Side-chain replacements in a nanobody against phosphoribosylglycineamide synthetase

The target was phosphoribosylglycineamide synthetase from Pseudomonadota, possibly a single domain of it: MKVLVIGNGGREHALAWKAAQSPLVETVFVAPGNAGTALEPALQNVAISVTDIPALLDFAQNEKDRSDHRRPGSAAGERRG

The starting nanobody, numbered sequentially along its chain, was: EVQLVESGGGLVQPGGSLRLSCAASGYTDGIAIMGWYRQAPGKGREFVAAINRDGITSYADSVKGRFTISRDNSKNTVYLQMNSLRAEDTAVYYCAALLAFQLPELYWGQGTQVTVSS

Here is the predicted structure of the unmutated complex.
Amino acid sequence: MKVLVIGNGGREHALAWKAAQSPLVETVFVAPGNAGTALEPALQNVAISVTDIPALLDFAQNEKDRSDHRRPGSAAGERRG
Amino acid sequence: EVQLVESGGGLVQPGGSLRLSCAASGYTDGIAIMGWYRQAPGKGREFVAAINRDGITSYADSVKGRFTISRDNSKNTVYLQMNSLRAEDTAVYYCAALLAFQLPELYWGQGTQVTVSS
Repeated sequence: MKVLVIGNGGREHALAWKAAQSPLVETVFVAPGNAGTALEPALQNVAISVTDIPALLDFAQNEKDRSDHRRPGSAAGERRG
Repeated sequence: EVQLVESGGGLVQPGGSLRLSCAASGYTDGIAIMGWYRQAPGKGREFVAAINRDGITSYADSVKGRFTISRDNSKNTVYLQMNSLRAEDTAVYYCAALLAFQLPELYWGQGTQVTVSS
């Protein structure tokens, strides 16, 4: 499963890191994250501020659409998240 | 699972006011953002307003100065105060929620109709 963590602090870093330890978790996005989360190979920073509410909402909708269209068996997909 | 229930829609004259409510139930501990989208007949769903846990708000340009979003943290309920309503505000209004720690997707309510007509 994919996980989205919203935040840029140490608490969000710890939550994201702990989520990434689960064998059930495929991808952990951190929006926006910080320099520490950027250095974690298991985490993926997304350049969206915690105050950019429309962008966060759009990101979530786009990832849902991508997941629905990108399930196993998808043809050559165009991607831009 | 999170469920969202909207209320407060109805028929109002131009220049009038309505207050929409959205109550979240179920797994609400992780809601980071709650807000409103709307969909007029034949159009796509468009962003209206949203508020995060810190009280930071965002509004579509078309509603700035007329609509106010607020949140009751203890009940996970958001309100949309809609003033100076116009015919173009006629739409089904949907409550939406984004959780801070889960799948990157929105939860949606069933919608409430707002009709602005003379």

All structures and binding outcomes described here were computed predictions, and none came from an assay.

Step 1. The replacements I33→N/N52→T were made in the starting design, the first incumbent. Binder I33, in CDR1, had rested on target helix residues I53, L56 and L57, and N52, in CDR2, on I53. In the prediction, the pair appeared to impair binding severely. No reliable pose emerged, and both were dropped. Putting a polar amide against a hydrophobic patch was a plausible cause, although the two replacements were not tested apart.

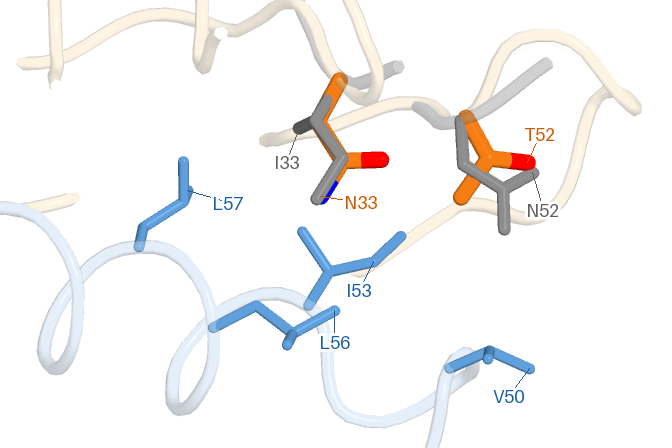
I33→N/N52→T laid onto the earlier pose near target I53, L56 and L57, with old side chains gray, new ones orange and target residues blue. Only one of the repeated predictions is pictured each time, with dashes for its possible hydrogen bonds; some don't hold up in repeat predictions, and the text doesn't count them.

Step 2. L103→M/P104→V altered CDR3, where L103 had touched target M1 and P104 had lain against target K2, L4 and E63. With both made, predicted binding was improved, and the variant became the incumbent. M103 still touched M1. V104 kept proline's contacts, reached helix residues F59 and A60, and formed a backbone hydrogen bond with K2. Proline lacks a backbone NH, so valine probably let CDR3 pair further along the target strand, though a contribution from M103 could not be excluded.

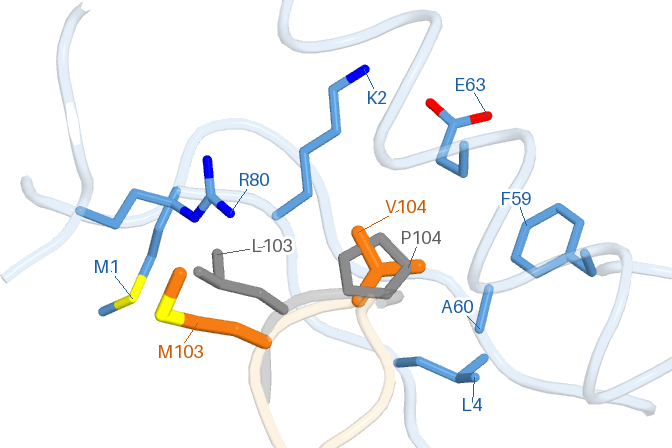
L103→M/P104→V with target M1, K2, L4, F59, A60 and E63.

Step 3. Q102→F replaced a CDR3 residue whose backbone was hydrogen-bonded to that of target L4. Predicted affinity afterwards was essentially unchanged, and the incumbent stayed. F102 kept the bond and added no contact, suggesting that its ring had nothing useful to rest on.

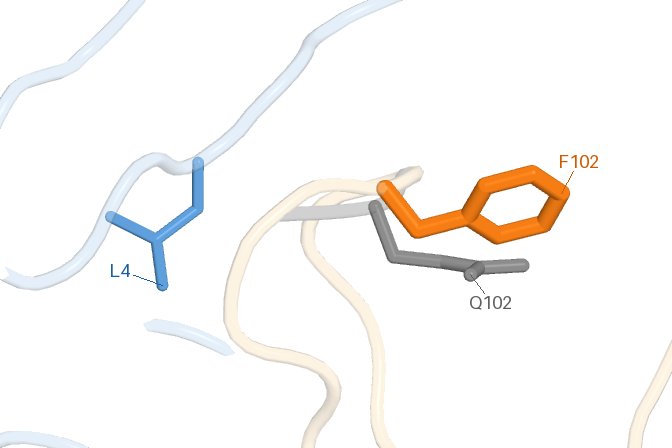
Q102→F beside target L4.

Step 4. F101→Y/L106→N changed two hydrophobic CDR3 residues. F101 had sat among target V3, V5 and A19, and L106 against target L57 and Q61. Computed scoring placed the variant below the incumbent, and it was discarded. Its pose was too uncertain to read contacts from. Both replacements brought polar groups to largely nonpolar surfaces, so either could have been responsible.

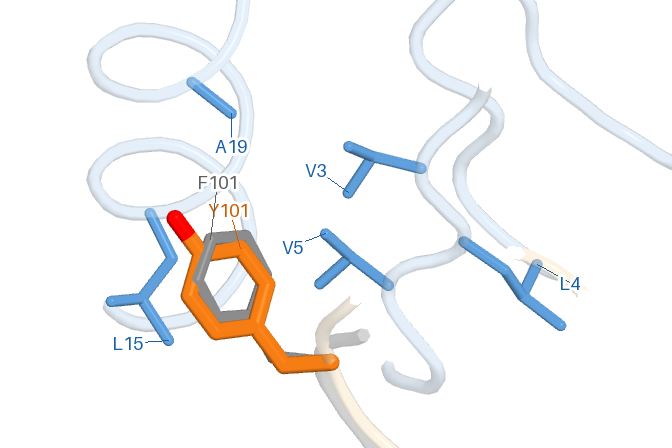
F101→Y near target V3, V5, L15 and A19.

Step 5. S58→L/F101→Y combined the same tyrosine with a replacement in CDR2, where S58 had touched target I53 and P54. The combination appeared to impair modelled binding and was not kept. L58 retained serine's partners, but Y101 held only V5, losing V3 and A19. Elsewhere, binder A100 gained contact with target I6, while binder L98 lost L4 and L106 lost L57. Tyrosine's hydroxyl may have fitted poorly among the nonpolar residues. That would agree with step 4, although F101→Y was never tried alone.

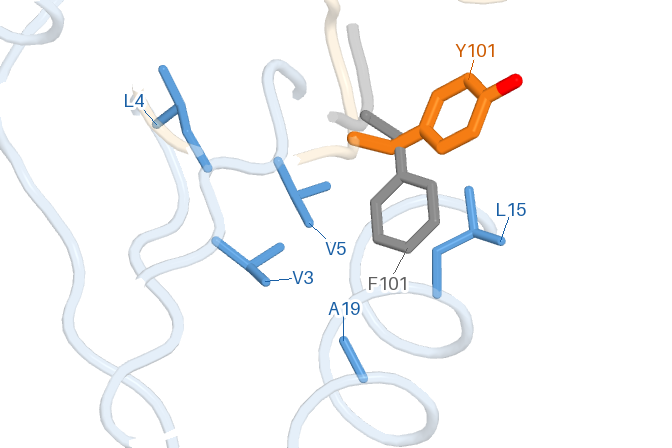
F101→Y with target V3, L4, V5, L15 and A19.

Step 6. L99→Y/E105→Q again concerned CDR3. L99 had only grazed target I6, and E105 lay against target K64, its starting salt bridge no longer evident in the incumbent. With these replacements, the prediction was that binding would be improved, and both were carried forward. Y99 remained marginal to the interface, whereas Q105 kept the K64 contact and added a hydrogen bond. A neutral amide may have engaged the lysine at a lower desolvation cost than a carboxylate, but the gain could not be assigned to either replacement.

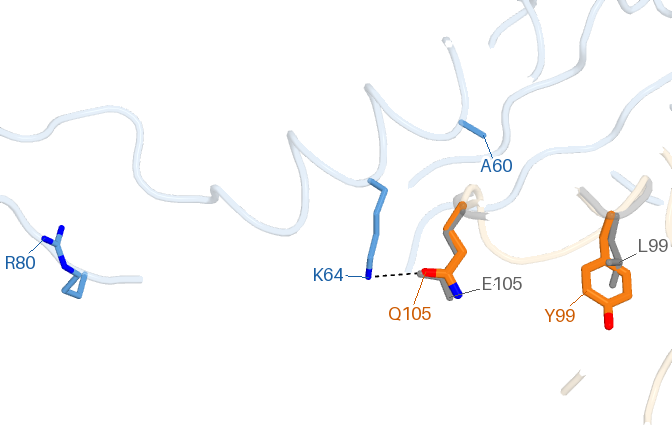
L99→Y/E105→Q with target A60, K64 and R80.

Step 7. I56→N/Q105→T affected CDR2, where I56 had covered target T51 and I53, and the glutamine hydrogen-bonded to target K64. Predicted affinity after the pair was reduced, so the incumbent stood. N56 only brushed its partners, and T105 touched K64 without the hydrogen bond. Lost hydrophobic cover and threonine's shorter reach were both credible explanations.

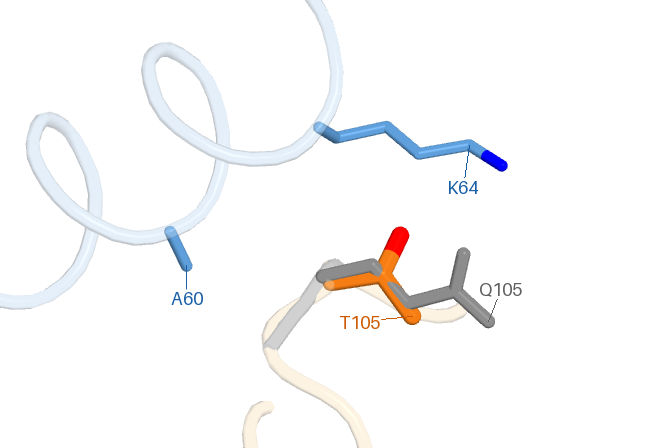
Q105→T near target A60 and K64.

Step 8. Q102→G removed the side chain from the CDR3 residue that paired through its backbone with target L4. Computed scoring placed it far above the incumbent, which it succeeded. G102 made the same hydrogen bond and nothing more, so the contacts did not explain the gain. Glycine can adopt backbone angles unfavorable to other residues, and it may have let the loop settle along the strand with less strain.

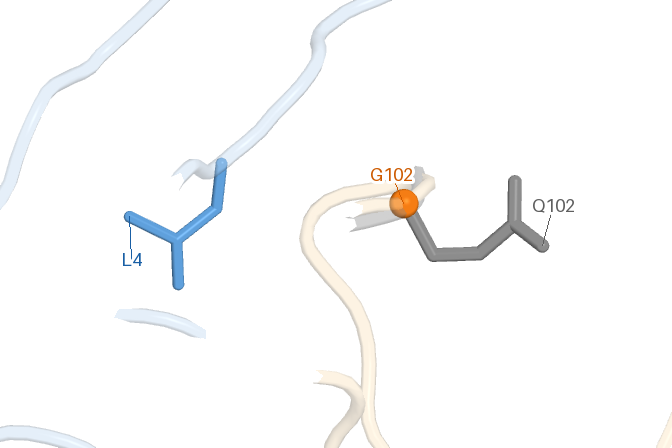
Q102→G beside target L4.

Step 9. G102→I/V104→Q changed two residues that paired with the target strand, G102 at L4 and V104 at K2. The valine had also contacted target L4, F59, A60 and E63. The replacements appeared to impair predicted binding greatly and were rejected. I102 had no stable contact, and Q104 merely skimmed A60. Both backbone bonds disappeared, as did the contacts of binder L98 with L4 and I6 and the packing of binder Y37 against Q61. A branched residue at 102, a polar one at 104, or both had probably unseated the loop.

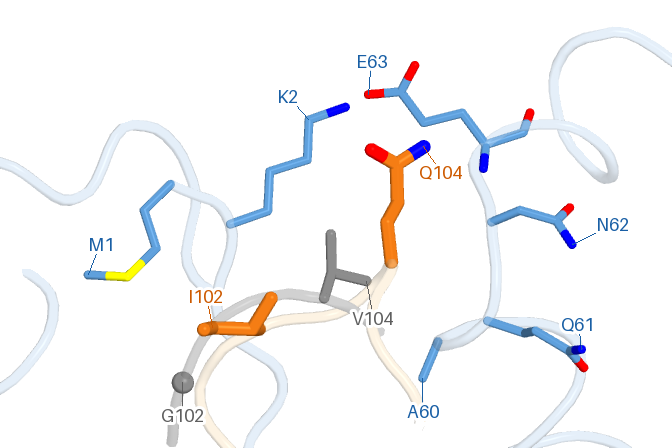
G102→I/V104→Q, with the old binder laid onto the new pose, near target K2, A60 and E63.

Step 10. L98→I/M103→Y was tried in CDR3. L98 had bridged the target's strand (L4, I6) and helix (L56, L57, A60), while M103 touched only target M1. With both made, binding was expected to be badly compromised, and neither was retained. Y103 still met M1, but I98 kept only L57. The lost contacts pointed toward position 98, without clearing the tyrosine.

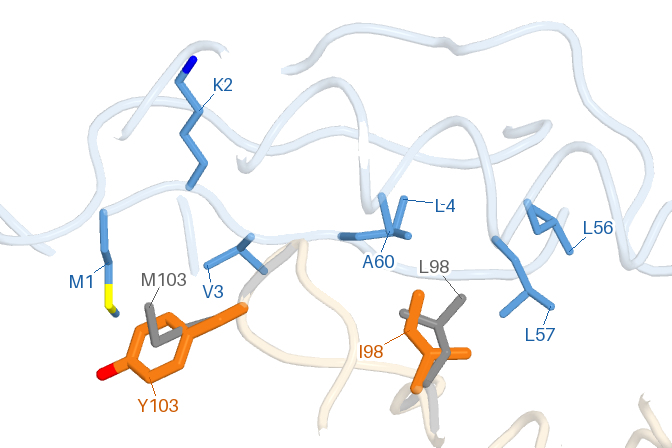
L98→I/M103→Y with target M1, L4, L56, L57 and A60.

Step 11. V104→D/L106→Q replaced the CDR3 valine lodged among target K2, L4, F59, A60 and E63, and the leucine lying on target L57 and Q61. Predicted affinity was sharply reduced, and the incumbent remained. The complex could not be modelled with confidence. Aspartate would have put a negative charge beside nonpolar residues and E63, and glutamine would have covered L57 less well, so both were suspect.

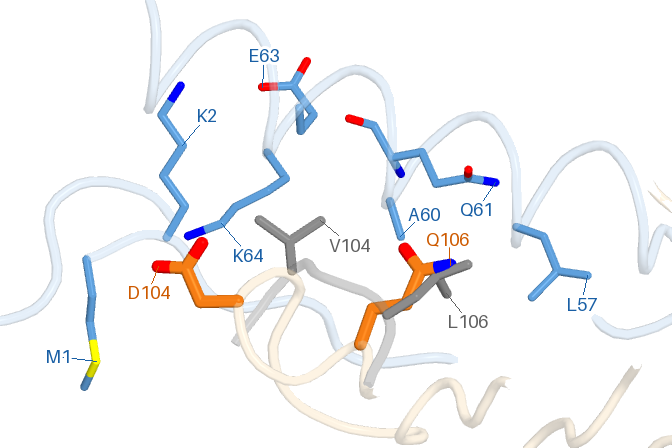
V104→D/L106→Q laid onto the earlier pose near target K2, L57, A60, Q61 and E63.

Step 12. G102→R put a long, charged side chain on the CDR3 residue paired with target L4. Computed scoring placed it far below the incumbent, and glycine stayed. The backbone bond survived, so the contacts again gave no explanation. Since glutamine and phenylalanine had performed alike, and arginine too trailed glycine, the advantage seemed to lie in having no side chain here.

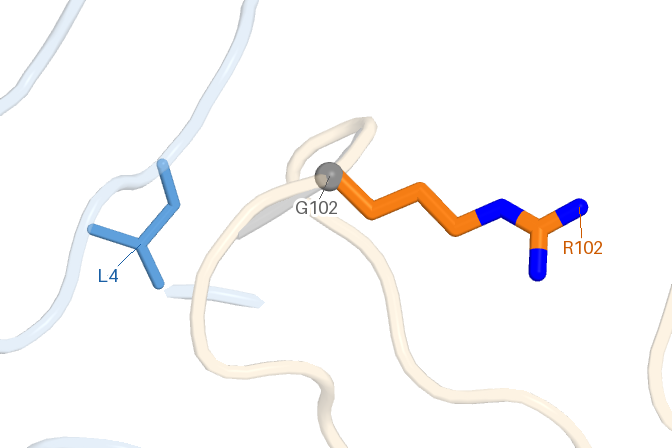
G102→R beside target L4.

Step 13. M103→S shortened the CDR3 residue resting on target M1. It appeared to have no appreciable effect on predicted binding and was not adopted. S103 left M1 and only grazed K2, and binder Q105 lost its hydrogen bond to K64. Neither interaction therefore seemed essential, which also made valine the likelier source of the gain in step 2.

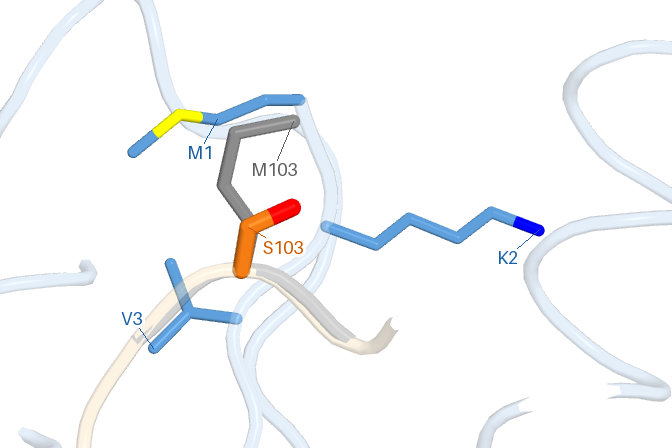
M103→S near target M1, K2 and V3.

Step 14. L98→I/Q105→D altered the CDR3 leucine spanning the target's strand and helix, together with the glutamine hydrogen-bonded to target K64. With this pair, modelled binding would be heavily compromised, so it was set aside. D105 formed a salt bridge with K64, but I98 again touched only L57. Whatever the exposed charge pair offered, it apparently could not make up for the lost hydrophobic contacts.

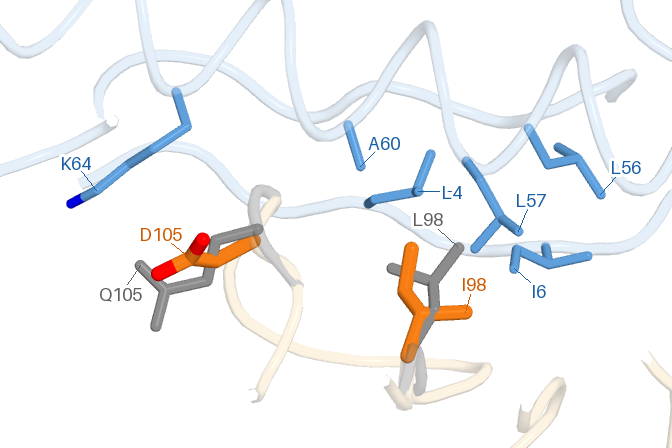
L98→I/Q105→D with target L4, I6, L56, L57, A60 and K64.

Step 15. L98→I was made alone, at the CDR3 position contacting target L4, I6, L56, L57 and A60. Predicted affinity was greatly reduced, and leucine was kept. I98 lost I6 and made only faint contact with the others, while binder Q105 lost its hydrogen bond to K64. This replacement was thus enough to account for steps 10 and 14. Isoleucine is about as hydrophobic as leucine but branches closer to the backbone, so shape was probably what mattered.

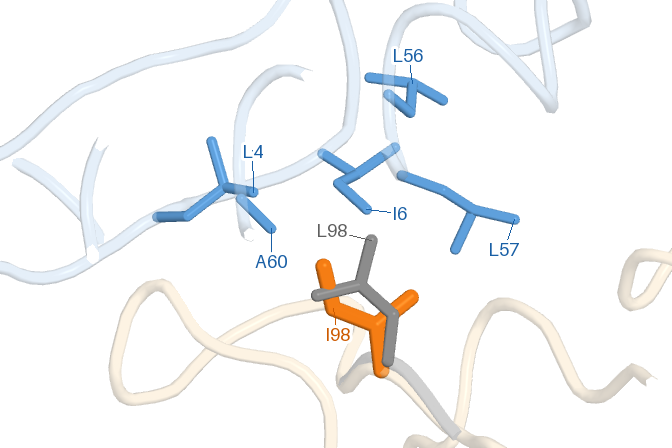
L98→I among target L4, I6, L56, L57 and A60.

Step 16. N52→Y enlarged the CDR2 residue touching target I53. Computed scoring placed it far below the incumbent, which was retained. Y52 still contacted I53, but binder I56 no longer did. The ring had probably crowded out a neighbor that covered this surface better.

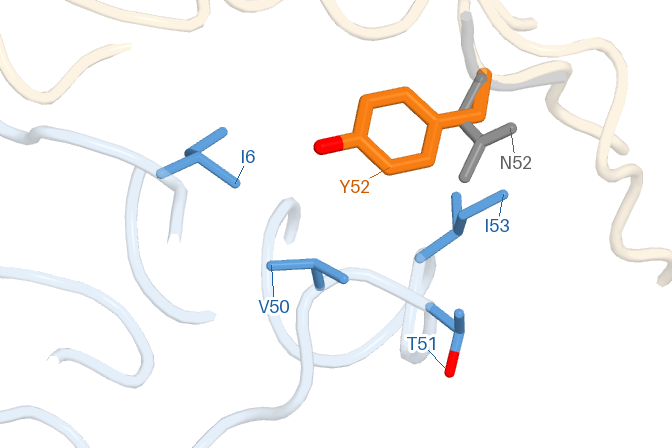
N52→Y near target V50, T51 and I53.

Step 17. I33→M exchanged the CDR1 residue lying on target I53, L56 and L57 for an unbranched hydrophobic one. In the prediction it appeared to impair binding, and it went no further. M33 had the same partners, leaving the decline unexplained by contacts. Flexible methionine may have fitted less snugly than compact isoleucine.

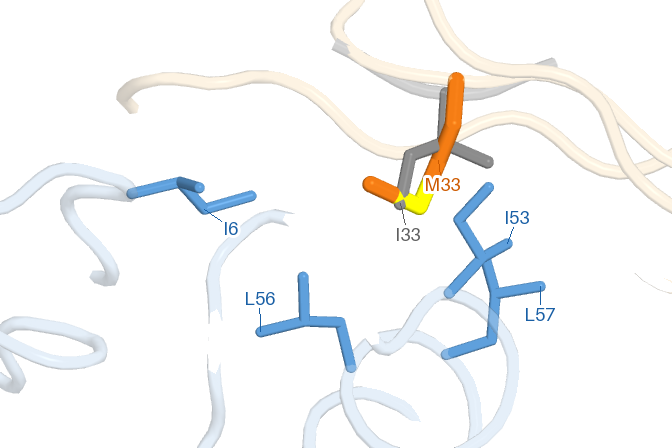
I33→M with target I53, L56 and L57.

Step 18. I33→Y/S58→T changed the same CDR1 residue, along with the CDR2 serine beside target I53 and P54. With both in place, binding was expected to be compromised, and the incumbent held. Y33 kept I53 and L56, reached I6 and hydrogen-bonded to the backbone of V50, but lost L57. T58 kept only P54. Binder Y37, in the framework, left Q61 for a hydrogen bond with D58, binder I56 lost T51, and binder V104 and L106 gained F29 and A60, respectively. These scattered changes suggested that the nanobody had shifted, perhaps to accommodate the ring, into a less favorable fit.

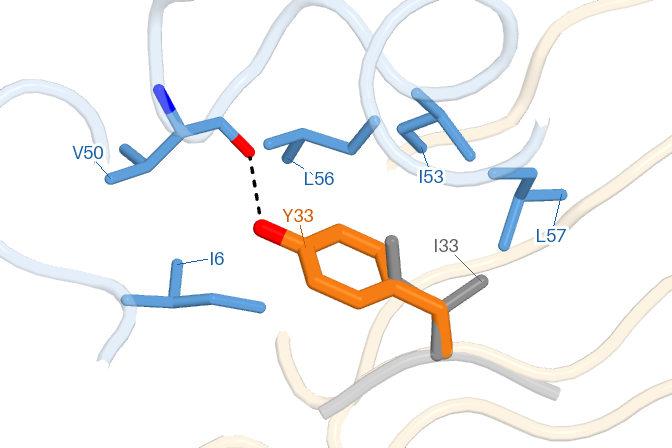
I33→Y with target I6, V50, I53, L56 and L57.

Step 19. I56→S/L106→V shrank the CDR2 residue covering target T51 and I53 and the CDR3 residue against target L57 and Q61. Predicted affinity was reduced, and the pair was rejected. S56 scarcely reached I53, while V106 kept both partners. Binder W108 gained contact with Q61, but Y37 stopped packing against it and Q105 lost its hydrogen bond to K64. As in step 7, a polar residue at 56 uncovered hydrophobic surface, a likely cost that was never isolated.

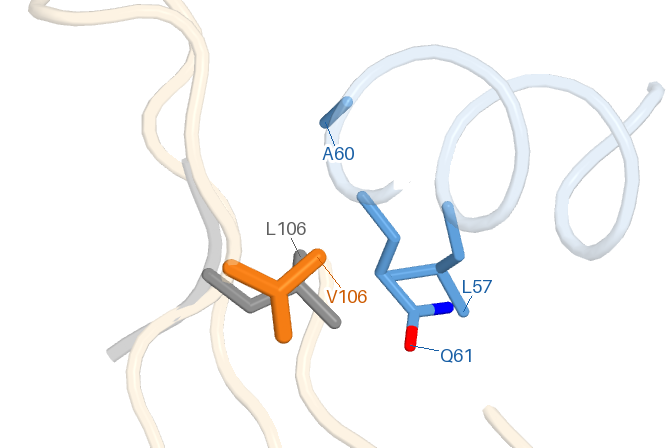
L106→V near target L57, A60 and Q61.

The best design overall came from step 8 and carried L99→Y/Q102→G/L103→M/P104→V/E105→Q. It was predicted to bind far better than the start, with a confidently modelled interface. Its sequence was: EVQLVESGGGLVQPGGSLRLSCAASGYTDGIAIMGWYRQAPGKGREFVAAINRDGITSYADSVKGRFTISRDNSKNTVYLQMNSLRAEDTAVYYCAALYAFGMVQLYWGQGTQVTVSS

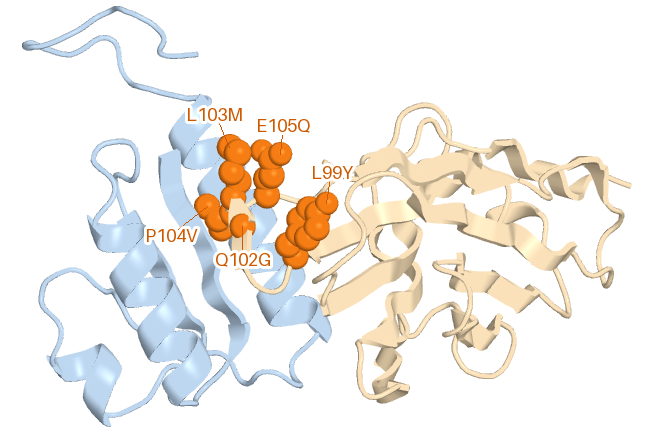
The final complex, with the target pale blue, the binder pale orange and side chains differing from the start shown as orange spheres.

The predictions favored a CDR3 that paired with the target strand, through backbone bonds from binder A100, G102 and V104 to target I6, L4 and K2. Glycine was clearly preferred at 102. Hydrophobic side chains anchored the loop: leucine at 98 between strand and helix, phenylalanine at 101 among target V3, V5, L15 and A19, valine at 104 against L4, F59 and A60, and leucine at 106 on L57. Along the target helix, the favored design covered I53 with binder I33, I56 and a modestly sized N52, met L57 with framework F47, and hydrogen-bonded to Q61 and K64 through Y37 and Q105. Position 103 tolerated a small polar residue, and 99 hardly contacted the target.

The clearest things to avoid, each tested alone, were isoleucine at 98, arginine at 102, tyrosine at 52 and methionine at 33. Polar replacements at 33, 56, 101, 104 and 106 were also disfavored, though only in combinations. Overall, the predictions favored well-shaped hydrophobic side chains and an unhindered backbone pairing over extra bulk or charge.